User: The target is PTS lactose/cellobiose transporter subunit IIA from Faecalibacterium.

Target sequence: MAEEKKIDLEEMSLEIITNVGTARSMYVEAVEAAKAGNFEEAHNLVAEGEKIFINGHHAHADLVNAKVGVEDLQYMFLVMHAEDQLMSAETLKIVCDQLIDLLEQNASKAN

Starting antibody Fv, with heavy (HC) and light (LC) chains each numbered sequentially: VH: EVQLVQSGAEVKKPGASVKVSCKASGYTFTEYMLSWVRQAPGQRLEWMGYISLFFNVTKYNEKFTGRVTITRDTSASTAYMELSSLRSEDTAVYYCARGPYDIDRGSPFGFAYWGQGTLVTVSS VL: DIQMTQSPSSLSASVGDRVTITCRASQDIINFLNWYQQKPGKAPKLLLYYAYRLQSGVPSRFSGSGSGTDYTLTISSLQPEDFATYFCQQSKRRPLTFGGGTKVEIK

Advisor: All structures and binding effects here are computed predictions, not experimental measurements.

User: Briefly: HC p.Val57Leu, HC p.Ser107Ala and LC p.Arg94Trp, and binding?

Advisor: They improve predicted binding, making this the current lead. HC Leu57 keeps target Tyr75 and trades Glu10 for Gln74 and Leu78. HC Ala107 rests against target Thr18 and Gly21, whereas serine only grazed Ser25. LC Trp94 gives up salt bridges to target Glu10 and Glu11 but lies against both and Leu14. The pose shifts, and HC Tyr101 gains a hydrogen bond to target His81. Added nonpolar contact may help, though no mutation is isolated.

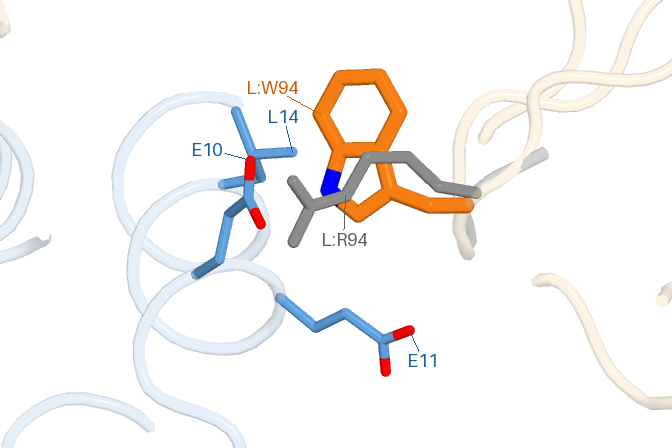
LC p.Arg94Trp beside target Glu10, Glu11 and Leu14, with the old binder overlaid on the new pose (old side chain gray, new orange, target blue). These views use one predicted model apiece and draw its polar contacts as dashes; the text follows the consensus of the predictions, so the two can differ.

User: Does LC p.Phe32Trp render the binder less effective?

Advisor: Yes, it is predicted to be less effective. Either ring contacts target Glu15, Thr18 and Asn19, but HC Ala107 loses target Thr18. The larger ring may disturb nearby packing.

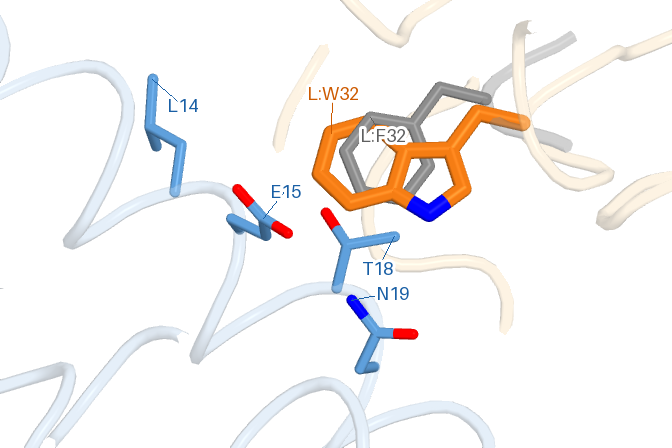
LC p.Phe32Trp with target Leu14, Glu15, Thr18 and Asn19.

User: Does HC p.Tyr101Arg make the binder stick better?

Advisor: No, it makes predicted binding far worse. Tyrosine lies against target Ile17 and His81, hydrogen-bonding to the latter; with arginine, the antibody cannot be placed reliably. A flexible, charged chain seems a poor substitute for that ring.

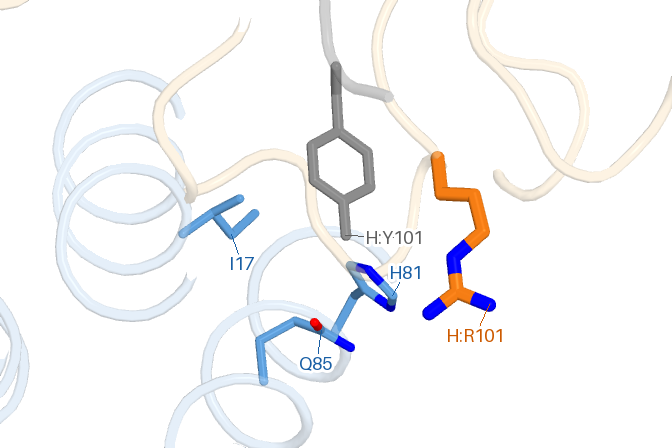
HC p.Tyr101Arg overlaid on the earlier pose, with target Ile17, His81 and Gln85.

User: Briefly: LC p.Phe32Thr and binding?

Advisor: Essentially no predicted effect, so the current lead stays. Threonine keeps target Thr18 but drops Glu15 and Asn19. Elsewhere, LC Tyr52 gains target Glu48 and HC Ala107 loses target Thr18. An aromatic ring appears dispensable here.

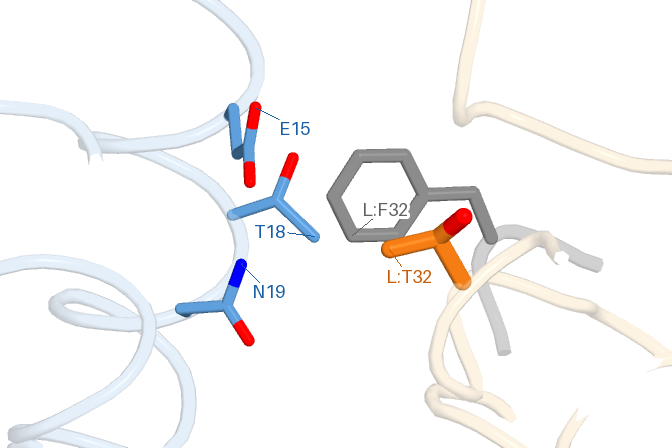
LC p.Phe32Thr with target Glu15, Thr18 and Asn19.

User: Does HC p.Tyr101Gln weaken binding?

Advisor: Yes, modelled binding is weaker. Glutamine loses target Ile17 and His81 and finds no lasting partner. The pose shifts, bringing HC Tyr50 onto target Leu14 and taking HC Ala107 off target Gly21. Polarity alone apparently cannot replace tyrosine.

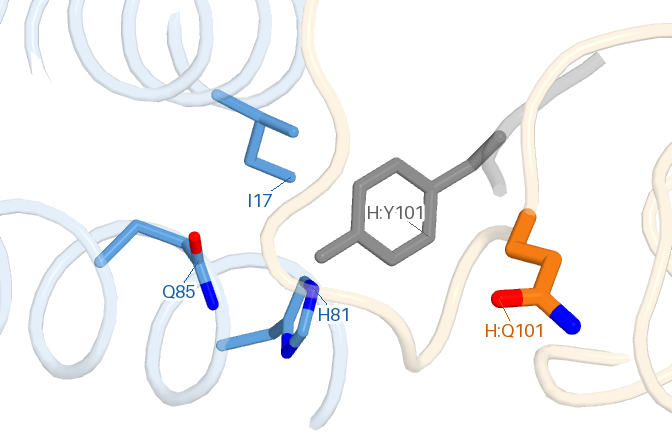
HC p.Tyr101Gln with target Ile17, His81 and Gln85.

User: Does HC p.Phe55Tyr give a better hold on the target?

Advisor: Yes, it improves predicted binding and becomes the current lead. Both rings contact target Phe77, Leu78 and His81, but the pose shifts. HC Met33 and Tyr50 reach target Leu14, HC Lys59 switches its salt bridge from target Glu10 to Asp8, and HC Tyr101 loses target Ile17. The added hydroxyl may help indirectly, through this repositioning.

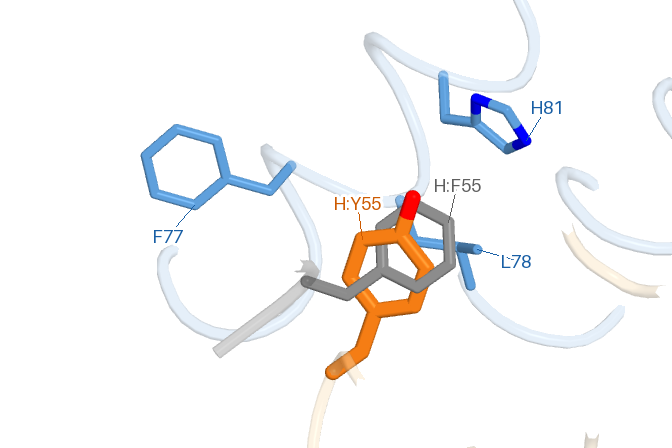
HC p.Phe55Tyr with target Phe77, Leu78 and His81.

User: Briefly: LC p.Phe32Leu, p.Tyr50Trp and p.Tyr52Leu, and binding?

Advisor: They greatly impair predicted binding. LC Phe32 touches target Ile52 in the current lead, while leucine meets Thr22 instead. LC Trp50 adds target Ser25 and Glu29 to Thr22 and Met26, and LC Leu52 loses faint contacts with target Met26 and Glu48. HC Leu57 also loses target Gln74, and LC Trp94 target Glu11. Broader contact at one spot may cost fit elsewhere, but no single mutation can be blamed.

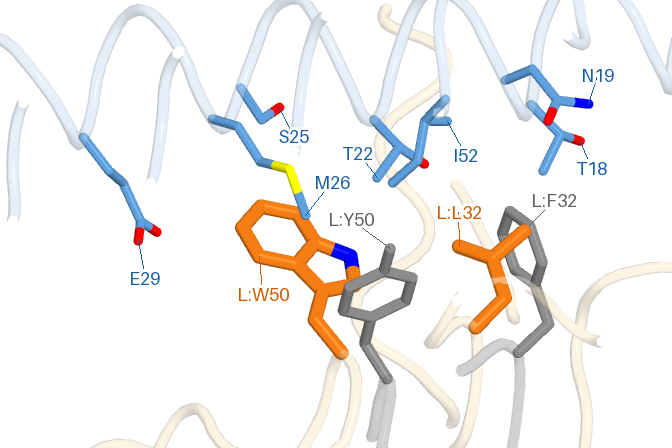
LC p.Tyr50Trp and p.Phe32Leu with target Thr22, Ser25, Met26, Glu29 and Ile52.

User: Do HC p.Arg105Lys and LC p.Ile30Leu render the binder less effective?

Advisor: No; it is predicted to be about equally effective, and neither is kept. Lysine retains the backbone hydrogen bond to target Arg24, shedding both the packing and the close approach of like charges there. LC Leu30 only brushes target Ile52 and Asn55, loosening the contact with the former, while LC Lys92 gains a salt bridge to target Glu15. Gains and losses may cancel.

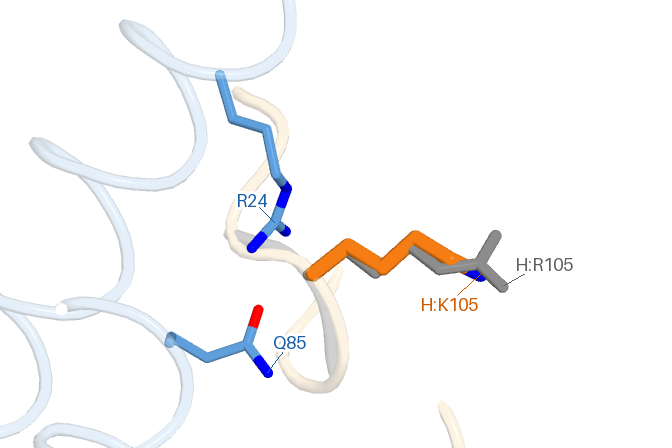
HC p.Arg105Lys with target Arg24 and Gln85.

User: Do HC p.Tyr101Asn and p.Gly106Glu make it stick better?

Advisor: No, computed binding is far worse, with no dependable placement on the target. In the current lead, HC Tyr101 rests on target Thr18, and HC Gly106 skims target Ile17, Thr18, Gly21 and Thr22. Losing the ring, crowding glycine's space, or both could be responsible.

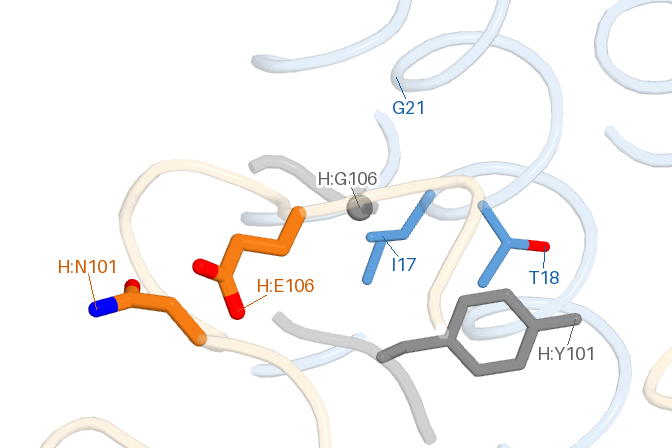
HC p.Gly106Glu and p.Tyr101Asn overlaid on the earlier pose, with target Ile17, Thr18 and Gly21.

User: Briefly: LC p.Phe32Trp, now alongside HC Tyr55, and binding?

Advisor: It sharply impairs predicted binding. Tryptophan leaves target Ile52 for Thr18, Asn19 and Thr22. LC Tyr50 exchanges target Thr22 for Ile52, and HC Asp104 loses its backbone hydrogen bond to target His81. Setbacks in both backgrounds suggest tryptophan is too bulky here.

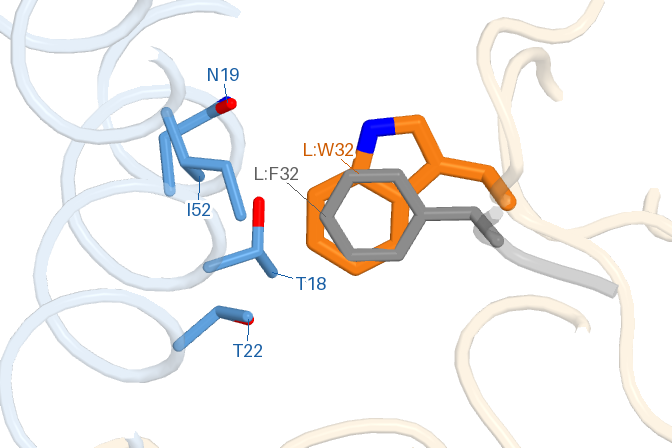
LC p.Phe32Trp with target Thr18, Asn19, Thr22 and Ile52.

User: Do HC p.Tyr55Ile, p.Leu57Pro and p.Arg105Gln make binding less effective?

Advisor: Yes, far less effective in the prediction. HC Ile55 keeps target Leu78 but loses Phe77 and His81, while HC Pro57 loses target Gln74, Tyr75 and Leu78. HC Gln105 gives up target Arg24 for glancing contacts. The pose shifts, pulling HC Met33 and Tyr50 off target Leu14. Lost hydrophobic packing is a plausible cause, though the mutations' effects cannot be separated.

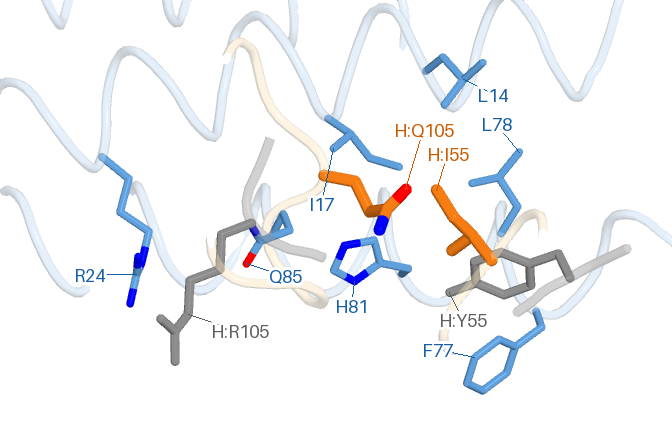
HC p.Tyr55Ile and p.Arg105Gln with target Ile17, Arg24, Phe77, Leu78 and His81.

User: Does a candidate with HC p.Ser52Ile and p.Arg105Asp stick better?

Advisor: Yes, predicted binding improves, and it becomes the current lead. HC Ile52 reaches target Leu14, where serine had no stable contact. HC Asp105 only grazes target Arg24, losing the backbone hydrogen bond but removing the like-charge pairing. LC Arg53 gains a hydrogen bond to target Ser25, and LC Lys92 a salt bridge to target Glu15, while HC Met33 leaves target Leu14 and HC Tyr55 leaves target His81. New nonpolar packing, reduced repulsion, or both may explain the gain.

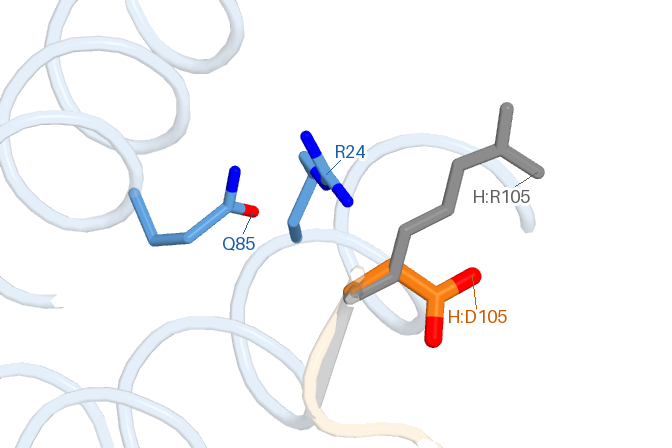
HC p.Arg105Asp with target Arg24 and Gln85.

User: Briefly: HC p.Tyr55Leu, p.Tyr101Phe and p.Gly106Tyr, and binding?

Advisor: They severely impair modelled binding. HC Leu55 still meets target Phe77 and Leu78, HC Phe101 keeps target Thr18, and HC Tyr106, like glycine, makes only faint contacts, so these sites explain little. Elsewhere, HC Asp104 loses its backbone hydrogen bond to target His81, and LC Ile30 and Phe32 lose target Ile52. Bulk replacing glycine might distort the loop.

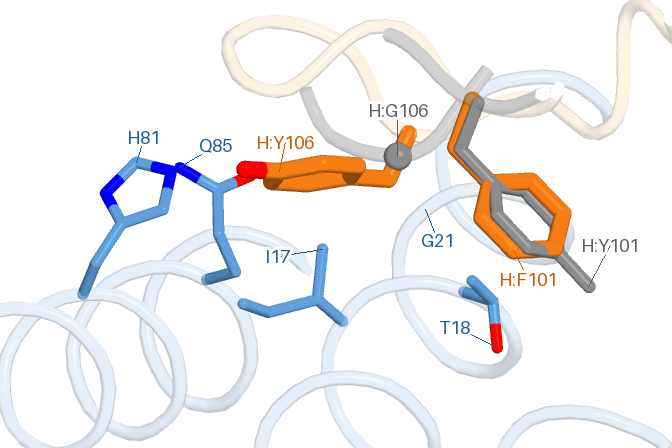
HC p.Gly106Tyr and p.Tyr101Phe with target Ile17, Thr18, Gly21, His81 and Gln85.

User: Do HC p.Tyr50Gly, p.Ile52Val and p.Asp105Ser render the binder less effective?

Advisor: Yes, it is predicted to be far less effective, and no trustworthy pose emerges. In the current lead, HC Tyr50 hydrogen-bonds to target Glu10 and joins HC Ile52 against target Leu14, while HC Asp105 makes little contact. Trimming the first two probably removes support, though neither is tested alone.

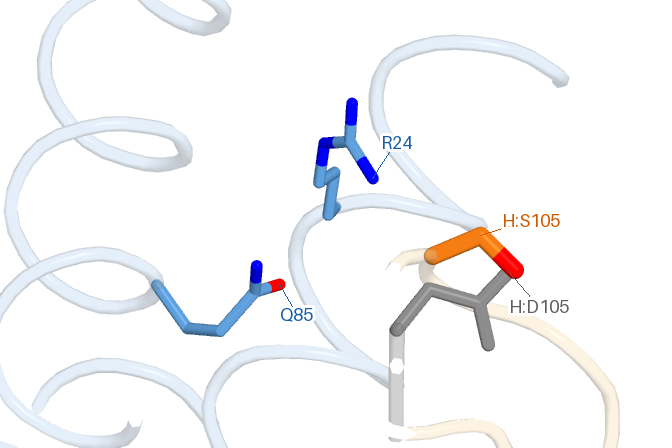
HC p.Asp105Ser with target Arg24 and Gln85.

User: Which candidate is best overall?

Advisor: The one carrying HC p.Ser52Ile, p.Phe55Tyr, p.Val57Leu, p.Arg105Asp and p.Ser107Ala with LC p.Arg94Trp. Its predicted binding is far better than the starting design's, with moderate confidence in the interface.

Its sequence: VH: EVQLVQSGAEVKKPGASVKVSCKASGYTFTEYMLSWVRQAPGQRLEWMGYIILFYNLTKYNEKFTGRVTITRDTSASTAYMELSSLRSEDTAVYYCARGPYDIDDGAPFGFAYWGQGTLVTVSS VL: DIQMTQSPSSLSASVGDRVTITCRASQDIINFLNWYQQKPGKAPKLLLYYAYRLQSGVPSRFSGSGSGTDYTLTISSLQPEDFATYFCQQSKRWPLTFGGGTKVEIK

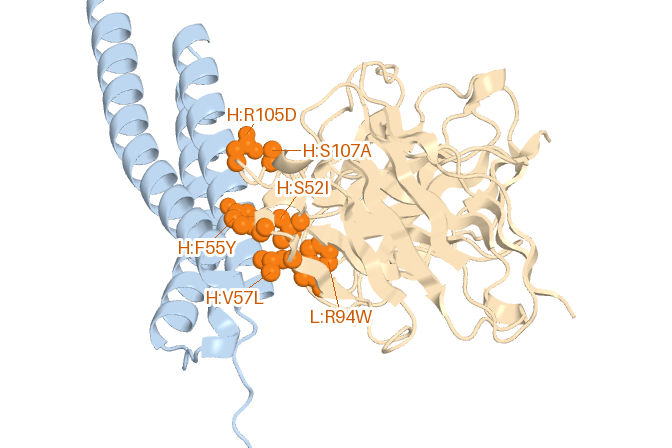
The final complex, with the target pale blue, the binder pale orange and side chains that differ from the start as orange spheres.

User: What does this target want from a binder?

Advisor: The predictions favor nonpolar coverage of two patches: target Leu14 by HC Tyr50, HC Ile52 and LC Trp94, and target Tyr75, Phe77 and Leu78 by HC Tyr55 and Leu57. They also favor tyrosine at HC 101 and backbone hydrogen bonds from HC Ile103 and Asp104 to target His81.

Around these, positive side chains meet target acids: HC Lys59 with Asp8 and Glu11, LC Lys92 with Glu15, and LC Arg53 with Glu29. Aspartate at HC 105, near target Arg24, and small residues at HC 106 and 107 look suitable, but, like HC Ile52, HC Leu57 and LC Trp94, are supported only by combined mutations.

The predictions argue against tryptophan at LC 32 and arginine or glutamine at HC 101 and, less certainly, against enlarging HC Gly106, placing proline at HC 57 or removing the rings at HC 50 and 55.